# A minibinder against a Methanobrevibacter HEPN domain protein

The target was a HEPN domain-containing protein from Methanobrevibacter: MVHAFVPQHLLDFAEYIQNQEYSAEHYDLQCIDRTIINRAYLSTYLHVQEWILNNGPCNDVKDYSKHDVGYHAAICIALNELNKKAMSKKYADFIELRVDADYNIVTIITPKDAQKALDLAFQIQNALQ

The starting design was a 63-residue minibinder: MKLSKNFENLDDFVDAFMEIVAKYPGIDPMERDIYLLKAMKYYLDNDVGEGALEYIEKLIEKR

Computed backbone of the complex, before any changes:
Amino acid sequence: MVHAFVPQHLLDFAEYIQNQEYSAEHYDLQCIDRTIINRAYLSTYLHVQEWILNNGPCNDVKDYSKHDVGYHAAICIALNELNKKAMSKKYADFIELRVDADYNIVTIITPKDAQKALDLAFQIQNALQ
Amino acid sequence: MKLSKNFENLDDFVDAFMEIVAKYPGIDPMERDIYLLKAMKYYLDNDVGEGALEYIEKLIEKR
């Protein structure tokens, strides 16, 4: 029987990746941490978007702003408009971490950063049920 | 527009932010959104909209 895909499956996979043993001879360890951040963020993005659409009056997260911002910034605006300011701030922190992990090849991403991403994902998703 | 007081709502704050960004060519939409989020976080943390815009304009100037 086919089950529905849910954002939690991505977060579960990010935790699975973190808990494996890796040989530095075969894997770049920073790539592992960046992948954990990437999957945890996408899990949180999908969860929060669904929460906003289910708990607010708009049919698109972009409808919470008069300005043409990207979807990720629009989520922060929508959370603020729905009186979730603490989660909006955490989500903004997560966006910055995700942008570093995905695009900033100069910065060094560490297991501590990957753990911060997992913590943010759990905190935000647990607060927005 | 002169920003001498806190904003009544988030849209007014974002309006003022967009006017600041318009003064600086070469900022793409993803970079702009990151600056917006930093400014919003500052505003939410400190309840001072004018301070948040001054903070973010200094960051943009130094980029």

The site comprised a target loop, S65 to G70, and a helical surface bearing nonpolar A73, C76, I77 and I95 and charged K89, D93 and E96. Binder helix 1 lay against the loop and I77, while helix 2 ran from the loop across the helices. Below, residues numbered 64 and up are the target's, and the rest are the binder's.

All structures and binding effects here were computed, not observed. Each variant was built on, and compared with, the best design so far, called the working design.

## Helix 2, from the D68 loop to K89

The first variant swapped R to L at position 32, where arginine had hydrogen-bonded to the backbone of the target's D68. Predicted affinity was lower, and the model could not place the binder reliably. Leucine's side chain cannot donate that bond, which probably mattered.

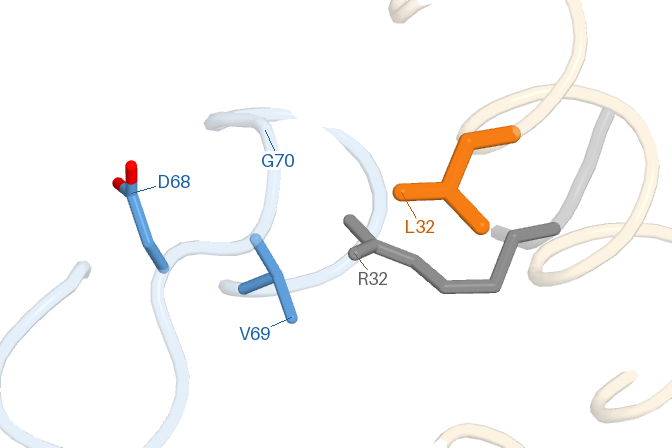
R to L at position 32 beside target D68, V69 and G70, with the old side chain gray, the new one orange and the target's residues blue. Each close-up shows one of several predicted models, with close polar atoms joined by dashes; only those that persist from model to model count as bonds in the text.

Four swaps came together: L to A at position 10, D to I at 11, L to Y at 37 and L to M at 44. L10 had touched I77 and N80; D11, K66; L37, A73, C76 and I95; and L44, K85 and K89. Predicted binding was much weaker, with no trustworthy pose. Alanine may have left a gap, or tyrosine crowded the surface, but no single swap could be blamed.

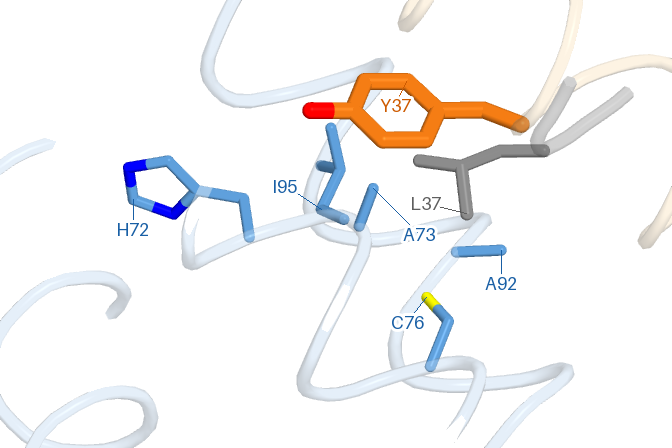
L to Y at position 37, with target H72, A73, C76, A92 and I95.

D to L at position 45 replaced an aspartate salt-bridged to the target's K89. This was expected to hurt, and the binder's placement was uncertain. A nonpolar side chain probably suited this charged patch poorly.

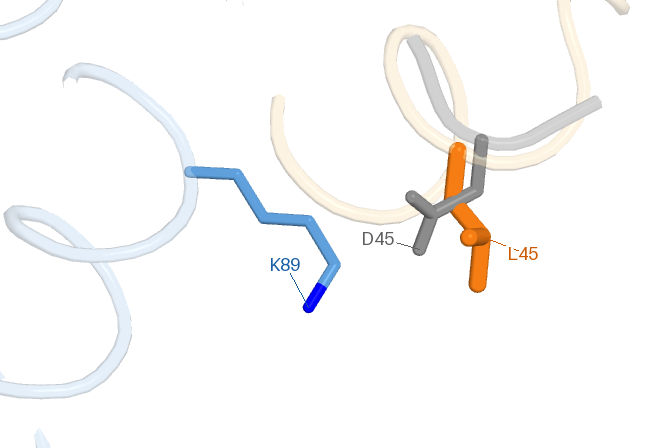
D to L at position 45, with target K89.

M40 had rested on the target's C76 and I77. With M to V at position 40, the design was less likely to bind, by the model. Valine kept no steady contact, apparently being too short to reach.

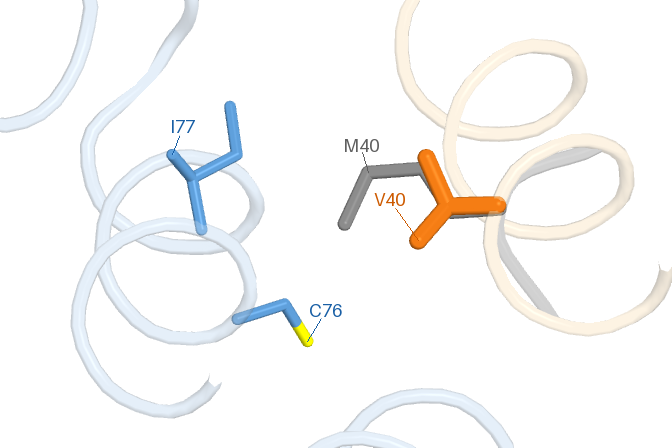
M to V at position 40, with target C76 and I77.

The next variant paired K to I at position 38, previously salt-bridged to E96, with M to A at 40, over C76 and I77. Predicted affinity was far lower, and no convincing pose emerged. Losing a charge pair and a long nonpolar side chain may both have contributed. The starting sequence remained the working design.

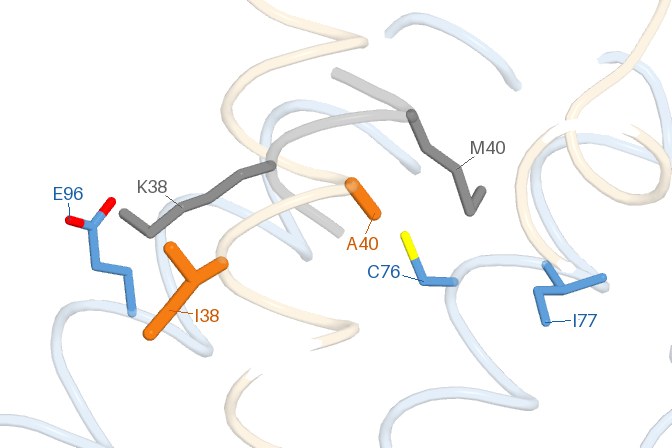
M to A at position 40 and K to I at 38, with target C76, I77 and E96.

## The K66 loop and the helical face

D to N at position 11 came with D to H at 45. The aspartates had packed against K66 and paired with K89, respectively. Predicted binding was stronger, and this became the working design.

N11 still touched K66 and hydrogen-bonded to the backbones of Y64 and K66, while binder D12 gained a salt bridge to K66. H45 lay against K89 and D93, hydrogen-bonding to the latter. Asparagine and histidine can donate hydrogen bonds where aspartate normally only accepts them, which may explain their joint effect.

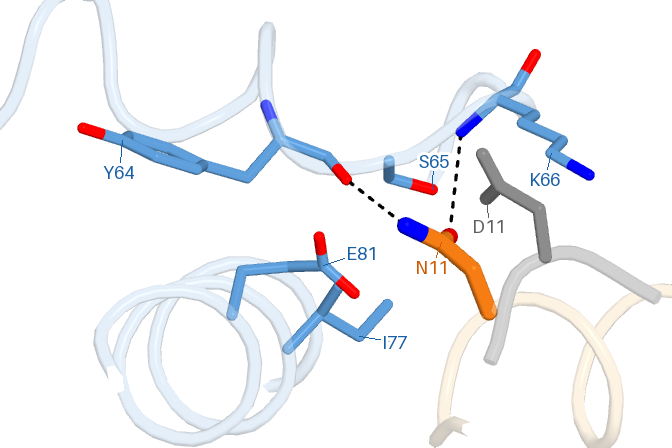
D to N at position 11, with target Y64, S65, K66, I77 and E81.

D to Q at position 12 and D to I at 33 replaced the partner of K66 and a hydrogen bond to the backbone of G70. Predicted affinity was much lower, and the pose was unreliable. Glutamine lacks the charge and isoleucine the polarity, so either loop anchor could have been lost.

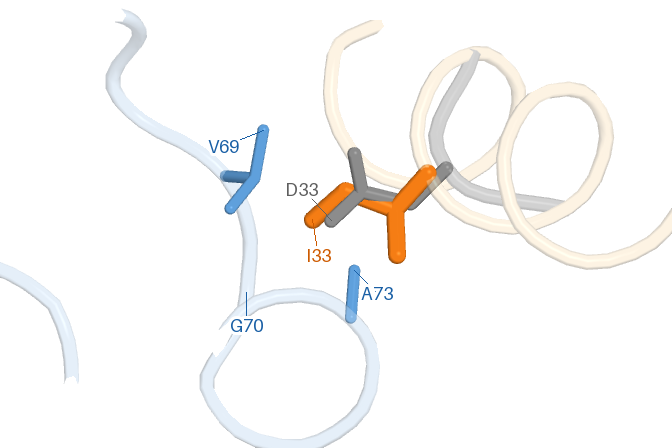
D to I at position 33, laid onto the earlier design's pose, with target V69, G70 and A73.

L to V at position 10 accompanied M to E at 40. L10 had packed against I77 and N80, its backbone bonding to N80, and M40 had covered A73 and C76. The pair was expected to hurt badly, and the model found no dependable arrangement. Shorter reach and a charge on a nonpolar patch were both plausible causes.

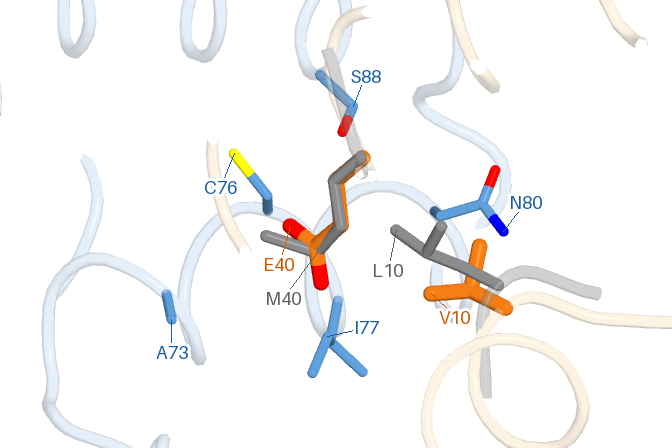
L to V at position 10 and M to E at 40, with target A73, C76, I77, N80 and S88.

## Around I95, D68 and H67

L to I at position 37 altered a residue touching the target's A73 and I95. Predicted affinity was higher, and the swap joined the working design. I37 kept the I95 contact, and binder K38 regained a salt bridge to E96. Isoleucine's earlier branch may have seated the helix better, though the contacts alone did not explain the gain.

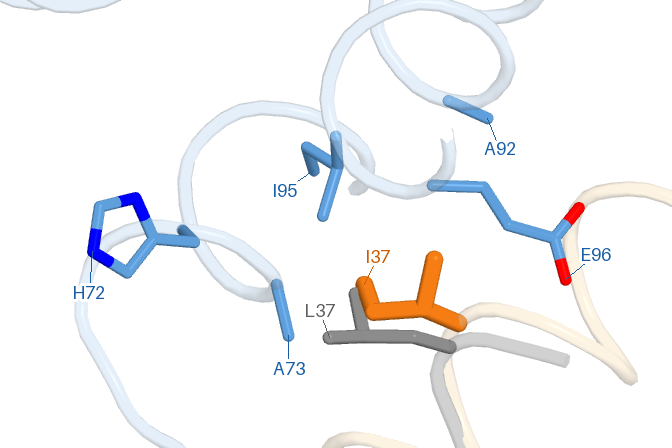
L to I at position 37, with target H72, A73, A92, I95 and E96.

P to K at position 29 changed a residue with no lasting target contact. Predicted binding was about the same, and the swap was not kept. K29 formed a salt bridge with D68, but exposed charge pairs often add little because water competes for them.

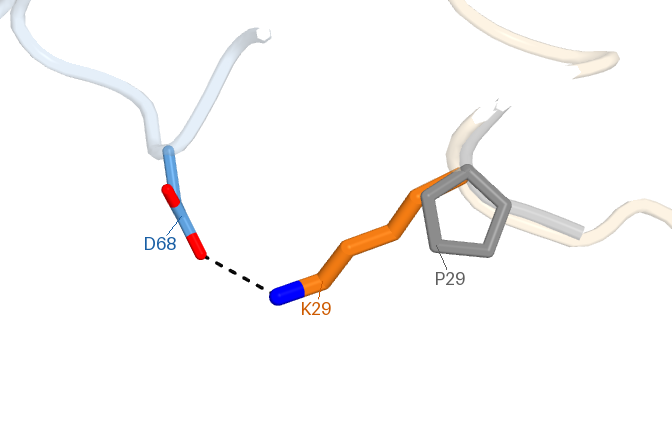
P to K at position 29, with target D68.

Another variant combined D to E at position 33, I to V at 37, M to H at 40 and L to M at 44. D33 had bonded to the G70 backbone; I37 had touched I95; M40, A73 and C76; and L44, S88 and K89. By the model, it was far less likely to bind.

E33 bonded to the backbones of H72 and A73 instead, V37 touched A73, A92 and I95, H40 bonded to S88, and M44 kept only K89. Meanwhile the D12–K66 and H45–D93 links disappeared. The new contacts may have come at the cost of better anchors.

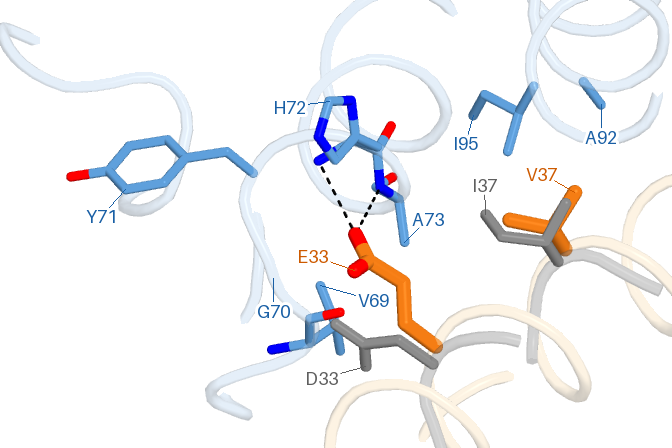
D to E at position 33 and I to V at 37, with target V69 through A73, A92 and I95.

V to A at position 14 trimmed a side chain lying against the target's H67 and I77. Predicted affinity was essentially unchanged, so the working design stayed. Alanine only grazed H67, suggesting that valine's packing had contributed little.

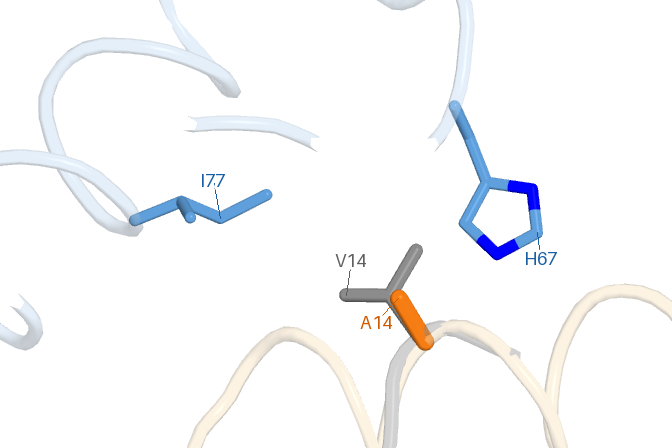
V to A at position 14, with target H67 and I77.

## N80, the loop backbone and the acidic edge

L to E at position 10, against I77 and N80, was tried with K to V at 38, the partner of E96. Predicted binding was weaker. E10 added hydrogen bonds with N80 and E81, but V38 scarcely reached E96, and D12 lost K66. Missing salt bridges, or an acid placed beside E81, may have outweighed the additions.

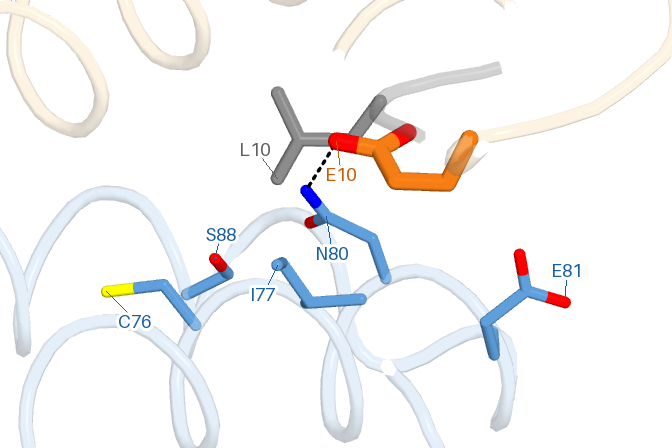
L to E at position 10, with target C76, I77, N80, E81 and S88.

R to Y at position 32 revisited the residue bonded to the D68 backbone. Predicted affinity was far lower. Tyrosine held no stable contact, and D33 lost its bond to G70. Together with the leucine result, this suggested that the loop needed arginine's long, flexible hydrogen-bond donor.

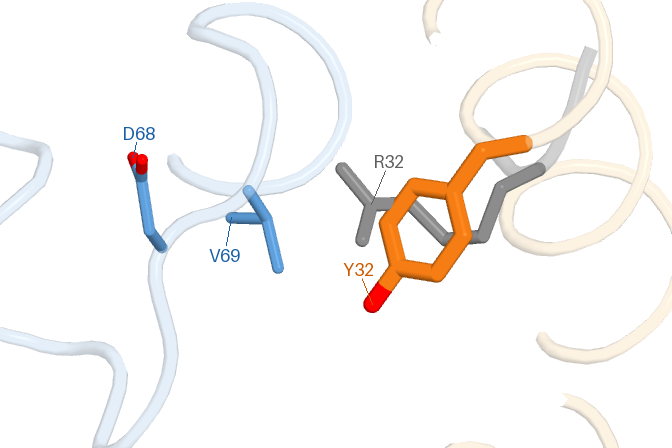
R to Y at position 32, with target D68 and V69.

D to N at position 33, bonded to G70, came with I back to L at 37, against I95. Predicted binding was much weaker. N33 bonded to the V69 backbone instead, L37 touched A73 and I95, and N11's packing and D12's salt bridge with K66 were lost. Leucine had already looked less favorable, but losing aspartate's charge may have added to the drop.

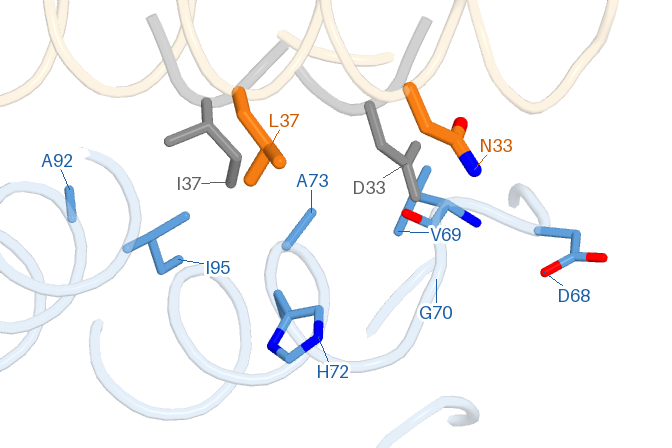
I to L at position 37 and D to N at 33, with target D68, V69, G70, H72, A73, A92 and I95.

N to S at position 9, V to A at 14, K to R at 41 and E to K at 61 were made together. N9 had brushed E81, V14 had touched H67 and I77, K41 had paired with E96, and E61 had made no steady contact. The set was expected to help, and all four were kept.

R41 packed against A92 and E96 and salt-bridged to D93. S9 and A14 made only glancing contacts, and K61 none that lasted. Arginine's broad charged tip plausibly suited this acidic edge, though its effect was not isolated.

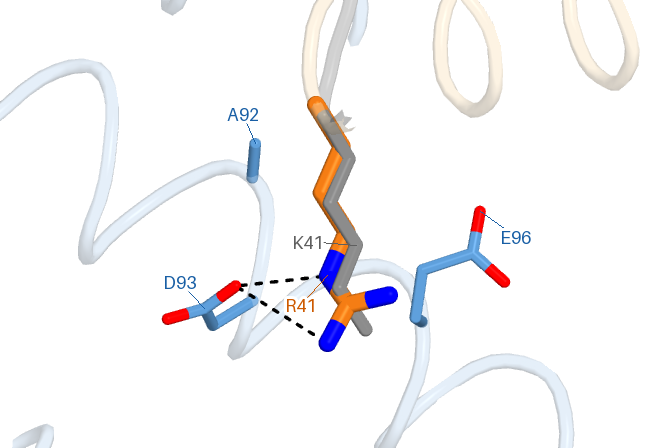
K to R at position 41, with target A92, D93 and E96.

## What the target wants

That last variant was the best overall, with much stronger predicted binding than the start and a confidently modelled interface: MKLSKNFESLNDFADAFMEIVAKYPGIDPMERDIYLIKAMRYYLHNDVGEGALEYIEKLIKKR

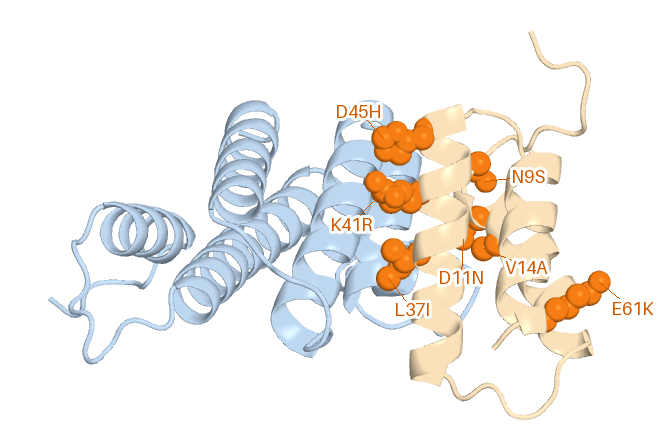
The final complex, with the target pale blue, the binder pale orange and side chains that differ from the start as orange spheres.

The predictions favor a nonpolar center: binder L10 on I77 and N80, a long M40 over A73, C76 and I77, and isoleucine rather than leucine at 37 against I95. L44 extended this packing to K85, S88 and K89.

At the loop, they favor R32 and D33 bonding to the target backbone, with N11, D12 and D15 around K66 and H67, although D15 was never varied. The charged edge appears to suit basic residues at 38 and 41, facing E96 and D93, and a polar residue such as histidine at 45.

Positions 14 and 29 tolerated the swaps tried. The predictions argue against shortening M40, replacing R32 or putting leucine at 45 and, less directly, against changing D33, placing acids in the nonpolar center or trading established anchors for extra contacts.